# Substitutions in a minibinder against an AraC-type domain

The starting design is a 73-residue minibinder that rests two helices against its target, an AraC-type arabinose-binding/dimerisation domain from Betaproteobacteria. All structures and binding outcomes here are computed predictions, not assay measurements.

Target sequence: MALSHAKSGDLVSINDVADALASNGSATLVRDDHIEIFRLVLNAGATMQEHSAAGAMTVQCLSGEVDFSCHGRTRTLRPGSLIYLNDAAPHALHSKQESILLVTLILHRK

Starting binder: MEEEKRKYFKTALEFIGHQVGKNSEEYKELKKLLKNGKFKEFAEAFESLRKERGNEDAPFEIAYRLVEKELNQ

Modelled complex:
Amino acid sequence: MALSHAKSGDLVSINDVADALASNGSATLVRDDHIEIFRLVLNAGATMQEHSAAGAMTVQCLSGEVDFSCHGRTRTLRPGSLIYLNDAAPHALHSKQESILLVTLILHRK
Amino acid sequence: MEEEKRKYFKTALEFIGHQVGKNSEEYKELKKLLKNGKFKEFAEAFESLRKERGNEDAPFEIAYRLVEKELNQ
Repeated sequence: MALSHAKSGDLVSINDVADALASNGSATLVRDDHIEIFRLVLNAGATMQEHSAAGAMTVQCLSGEVDFSCHGRTRTLRPGSLIYLNDAAPHALHSKQESILLVTLILHRK
Repeated sequence: MEEEKRKYFKTALEFIGHQVGKNSEEYKELKKLLKNGKFKEFAEAFESLRKERGNEDAPFEIAYRLVEKELNQ
């Protein structure tokens, strides 16, 4: 069963940490031909090995603290900051504490 | 090397869990396969899950890219 996505005009709640942690995962919140938005929930000490996604992206920290590695350097994401990556840029993550990230992808149109 | 492959499969499992929920039976089966070093079986089970859900969302696509080489054996 596919997760339900917001429709145009829907209000999406992204800051409910308790619901995010209770669902034990992130969810794709929005997906259409141009944009995908998903929430990523990481336990303290979690490592996401180097990977890439199709499309340019932003990664915004909503809570917690995450070391974000890309382009040969590591930056620390905290609430109030985000990182922009160009299309398919490889990146890796290490959460220093329980963290919630909001990821927005700019998708290639078919 | 199998240790390195396990790290990438663990990352794939994390993205899968984010999409289907870590309490789901699908996640638990994939986790068991990974614990037992069953990488090909993991990739096959995930591909079946992906096809069943008809889902092209980024977490599944990222996970697929991390494990797809096992499907080409």

Binder helix 1 lies along the target's L40, M48, Q49 and H51, while helix 4 meets the target's F38, H51 and A53. The loop before helix 4 supplies polar contacts around the target's T28 and R31. Each round modifies the baseline, meaning the best design so far.

## Round 1: E14I/R53F

Carrying E14I/R53F, the modelled complex appears more stable than the starting one. In helix 1, I14 rests against the target's M48, as the glutamate did. In helix 3, F53 only grazes the target's M1, like the arginine before it. A nonpolar neighbour plausibly suits methionine better than a carboxylate does, though neither substitution is tested alone. Both enter the baseline.

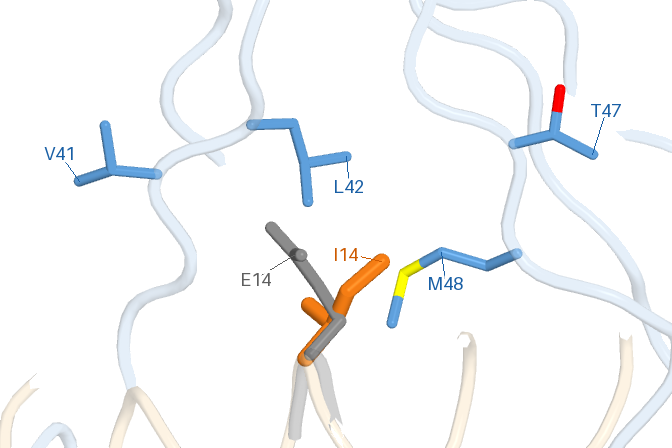
E14I beside the target's L42 and M48, with the old side chain gray, the new one orange and target residues blue. These views use one predicted model apiece and draw its polar contacts as dashes; the discussion ignores those that don't recur across predictions.

## Round 2: R50M/E56K

After R50M/E56K, the binder is predicted to roughly match the baseline in affinity. Position 50, in helix 3, has no lasting target contact in either form. Loop residue 56 goes from brushing the target's R31 to hydrogen bonding with it through the backbone, an interaction that needs no particular side chain. The baseline stays.

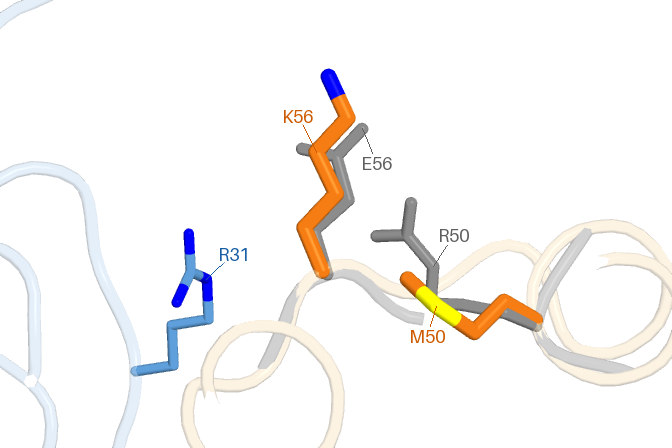
E56K and R50M, shown with the target's R31.

## Round 3: I14Y

Introducing I14Y lowers the predicted affinity. Tyrosine reaches beyond the target's M48 to L40 and L42, and hydrogen bonds to the backbone of V41. The binder's H18 also gains contact with the target's S26, but its F15 loses M48. The large ring may disturb its neighbour's fit, so a wider reach need not help. Isoleucine stays.

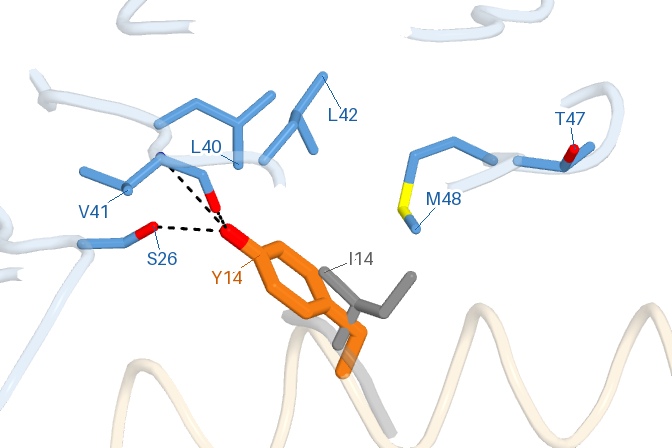
I14Y among the target's L40, V41, L42 and M48.

## Round 4: K7A/H18V/D57S

With K7A/H18V/D57S, the predicted complex looks more stable than the baseline, and all three are kept. The binder shifts its pose. In helix 1, A7 retains contact with the target's Q49. V18 gives up histidine's contacts with the target's L40 and V41 to nestle against A27, T28 and F38, and its backbone hydrogen bond moves from A27 to T28. The binder's F15 trades the target's L40 for F38.

In the loop, S57 simply leans on the target's R31. It loses aspartate's salt bridge there and its hydrogen bonds to H5 and T28, but also removes a negative charge near the target's E36. Better nonpolar fit and less repulsion may both contribute.

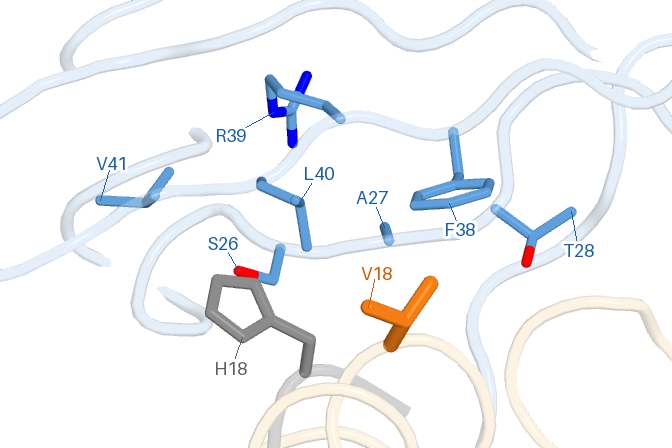
H18V beside the target's A27, T28, F38 and L40.

## Round 5: G17P/Q19D

After G17P/Q19D, the binder is expected to gain affinity. Position 17 in helix 1 still only skims the target's S26. D19 keeps glutamine's hydrogen bond to the target's T28 and adds a salt bridge with R31. Meanwhile, the binder's F15 regains the target's L40, and its S57 slips off R31. The charge pair is an attractive explanation, but proline's share is unknown. Both are carried forward.

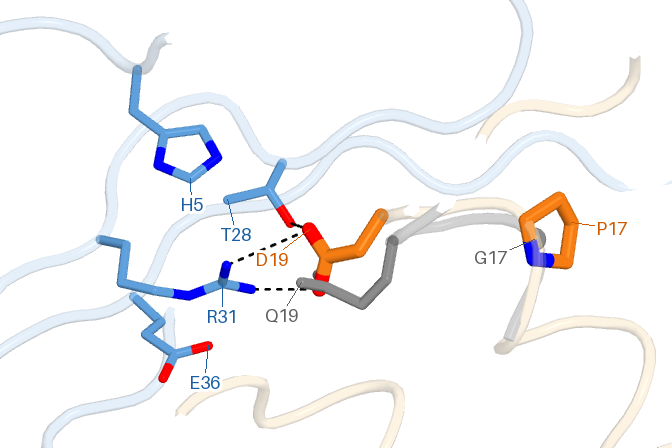
Q19D and G17P, shown with the target's T28, R31 and E36.

## Round 6: Y8F/E56M/I62Y

Introducing Y8F/E56M/I62Y sharply decreases the predicted affinity. F8 preserves contact with the target's Q49, and M56 the backbone bond to R31. In helix 4, however, Y62 abandons isoleucine's place against the target's H51 and A53 and just grazes S52. Despite a few new contacts elsewhere, the binder's V18 loses its packing against the target's T28 and F38, and D19 loses its salt bridge. Tyrosine may be too bulky here. The set is dropped.

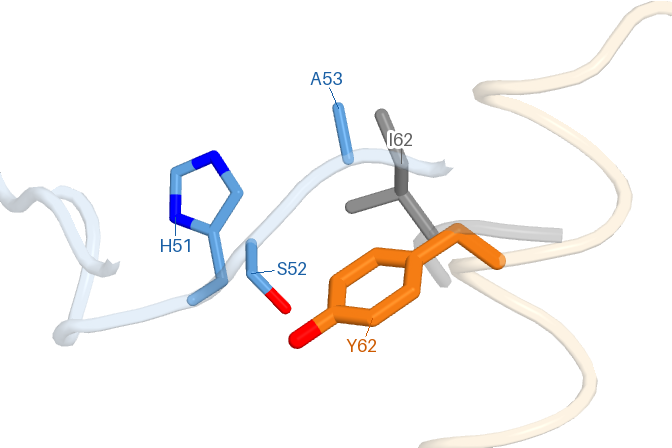
I62Y next to the target's H51, S52 and A53.

## Round 7: E56I/P59G/L66Q

Carrying E56I/P59G/L66Q, the modelled complex appears far less stable than the baseline. I56 loses the backbone bond to the target's R31, although the binder's N55 picks one up. In helix 4, G59 has no ring to lay against the target's F38, and Q66 makes only glancing contact where leucine lay against the target's H51. Losing nonpolar packing at both sites is a likely cause. None is retained.

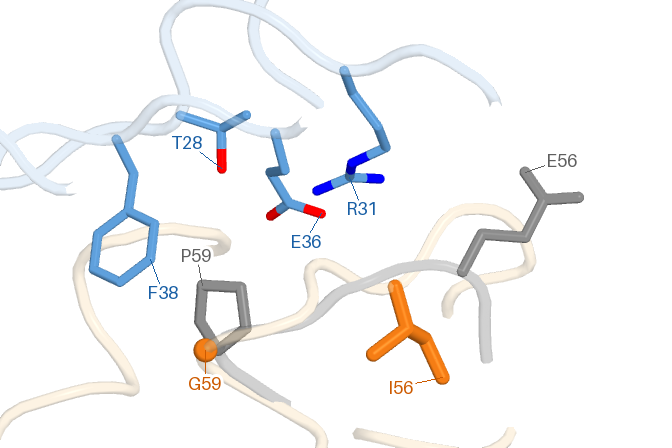
P59G and E56I near the target's R31, E36 and F38.

## Round 8: Y8K/F15L

After Y8K/F15L, predicted affinity is about level with the baseline. K8 largely withdraws from the target's Q49. Phenylalanine at 15 touched the target's F38, L40, M48 and H51, whereas leucine keeps only M48. The contacts do not explain why so little changes, though leucine does preserve the site's hydrophobic character. The baseline is unchanged.

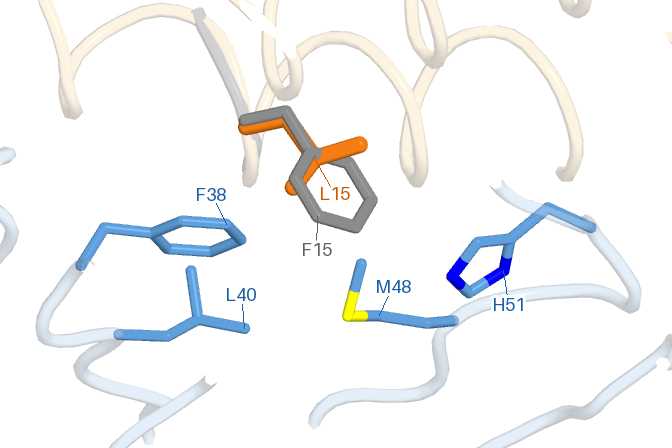
F15L facing the target's F38, L40, M48 and H51.

## Round 9: F15D

Introducing F15D greatly reduces the predicted affinity, and the binder no longer settles into a reliable position. Aspartate would put a charge against the largely nonpolar patch formed by the target's F38, L40 and M48. Shedding water there is costly, which may be why leucine is tolerated and aspartate is not. Phenylalanine stays.

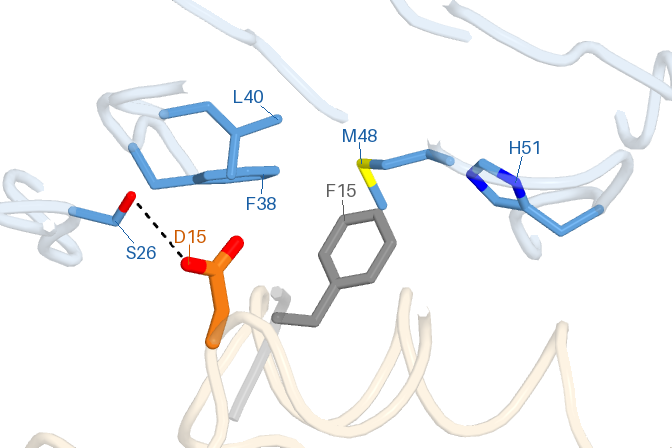
F15D with the target's F38, L40, M48 and H51.

## Round 10: T11Q/S57Q

With T11Q/S57Q, the complex is predicted to be much less stable, and its arrangement becomes uncertain. In the baseline, T11 of helix 1 fits against the target's M48 and hydrogen bonds to the backbone of Q49, while S57 lightly touches the target's R31 and E36. The longer glutamine could crowd either site, but no dependable contacts remain to show which. Both are discarded.

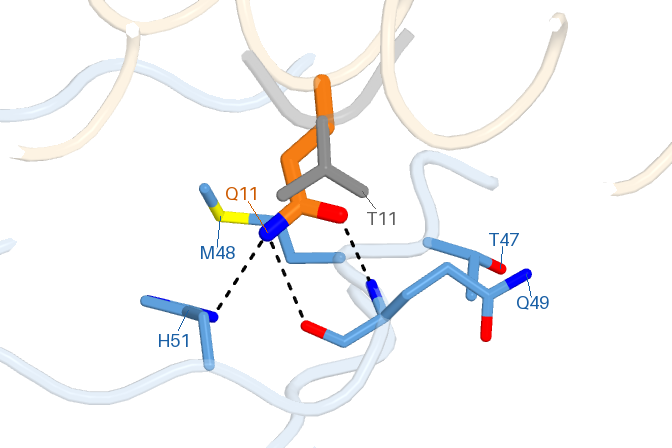
T11Q beside the target's M48, Q49 and H51.

## Round 11: I62P

After I62P, the binder shows a predicted loss in affinity. Proline only brushes the target's H51 and S52, where isoleucine sat against H51 and A53. The binder's F15 also loses the target's F38 and L40, and its E56 loses the backbone bond to R31. New contacts with the target's A2 and E36 apparently do not compensate. Proline lacks a backbone NH and may distort helix 4, so isoleucine stays.

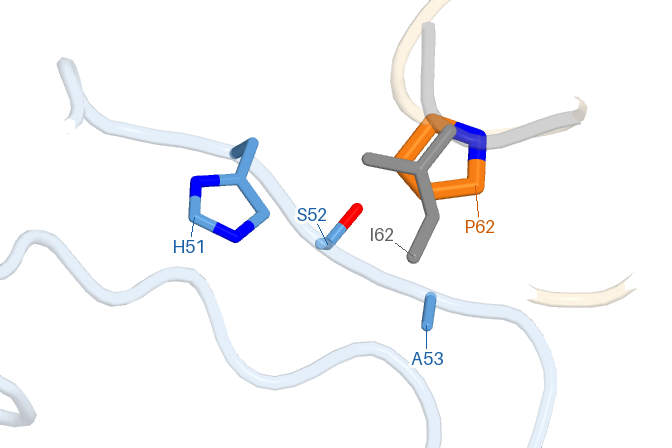
I62P alongside the target's H51, S52 and A53.

## Round 12: F15Y/L66D

Introducing F15Y/L66D weakens predicted binding. Y15 keeps phenylalanine's partners and adds a hydrogen bond to the target's H51. D66, however, scarcely reaches that histidine, and the binder's I62 loses it too, although its T11 gains it. A polar residue at 66 again accompanies a loss, but the tyrosine hydroxyl could also carry a cost. Neither is kept.

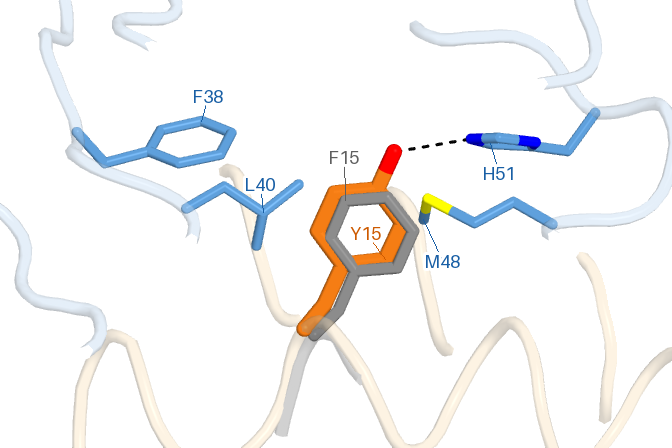
F15Y with the target's F38, L40, M48 and H51.

## Round 13: F15L/S57A

Carrying F15L/S57A, the modelled complex appears about as stable as the baseline. L15 again touches only the target's M48. Like serine, A57 skims the target's R31 and E36, while the binder's E56 loses its backbone bond to R31. This suggests that neither the aromatic ring at 15 nor the hydroxyl at 57 is essential. The baseline stands.

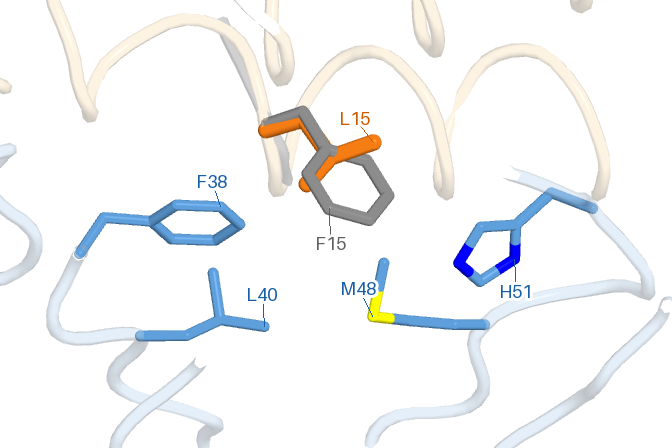
F15L against the target's M48, with F38, L40 and H51 also drawn.

## Round 14: L66I

After L66I, the binder is predicted to gain affinity. Isoleucine lies against the target's H51, as leucine did, while the binder's I62 loses that contact. The contacts do not account for the gain, although the different branching may fit the histidine ring better. I66 joins the baseline.

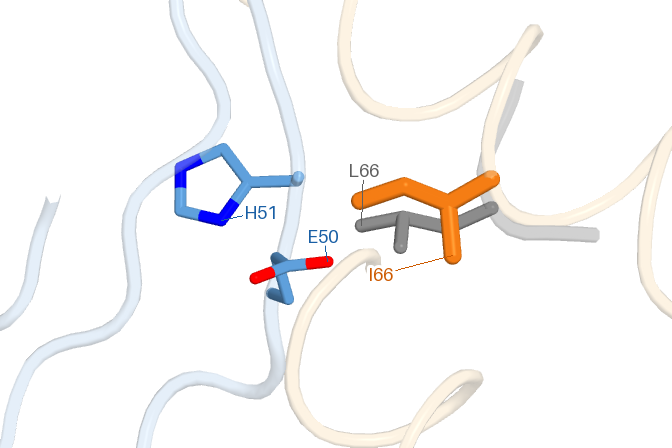
L66I beside the target's E50 and H51.

## Round 15: T11A/F53Y/A58G

Introducing T11A/F53Y/A58G decreases the predicted affinity. A11 still touches the target's M48 but has no hydroxyl to bond with the Q49 backbone. Y53 loses phenylalanine's contact with the target's A2. In helix 4, G58 keeps the backbone bond to the target's E36 but no longer packs against it. The binder's A7 and F15 also lose the target's Q49 and H51 respectively, while helix 4 gains contacts elsewhere. Several small losses may add up, and the set is dropped.

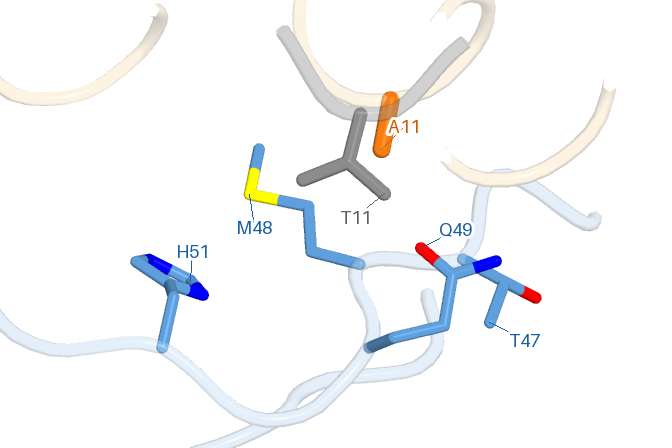
T11A next to the target's M48 and Q49.

## Round 16: G21P/F46L

With G21P/F46L, the predicted complex seems about as stable as the baseline. Loop position 21 loses a faint contact with the target's L3, and neighbouring K22 leaves the target's N24. Position 46, in helix 3, makes no persistent target contact either way. These sites appear peripheral, and neither substitution is adopted.

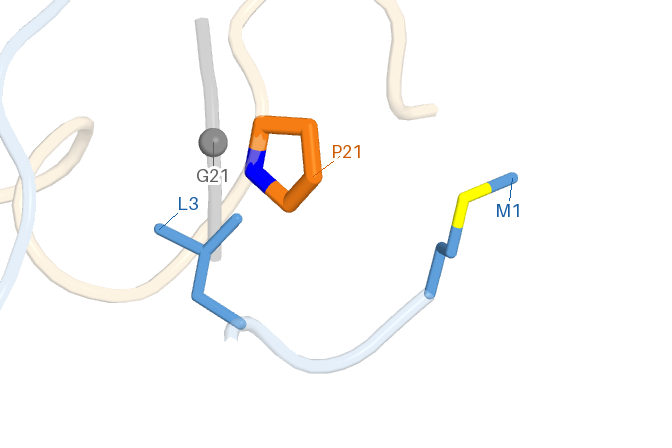
G21P shown with the target's M1 and L3.

## What the target favors

The best design is that of round 14, carrying K7A/E14I/G17P/H18V/Q19D/R53F/D57S/L66I. It is predicted to bind far better than the start, with a confidently modelled interface.

Final binder: MEEEKRAYFKTALIFIPVDVGKNSEEYKELKKLLKNGKFKEFAEAFESLRKEFGNESAPFEIAYRIVEKELNQ

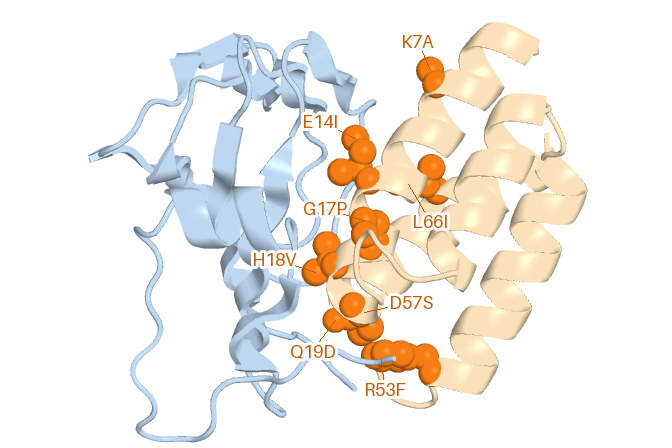
The final complex, with the target pale blue, the binder pale orange and side chains that differ from the start as orange spheres.

The predictions favor a hydrophobic face on helix 1, with binder positions 14, 15 and 18 covering the target's F38, L40, L42 and M48. Isoleucine suits 14, phenylalanine or leucine suits 15, and valine appears to suit 18. In helix 4, they favor P59 against the target's F38, I62 against its A53 and I66 against its H51.

The favored polar residues are short and have specific partners: T11 bonds to the target's Q49 backbone, and D19 pairs with its T28 and R31. Position 57, near the target's R31 and E36, accepts small, neutral serine or alanine. Several of these preferences rest on combined substitutions and remain tentative.

The clearest things to avoid are aspartate at binder position 15, tyrosine at 14 and proline at 62. Tyrosine at 62, polar residues at 66, glycine at 58 or 59, replacements for T11 and glutamine at 57 are also suspect, though each appears only alongside other changes.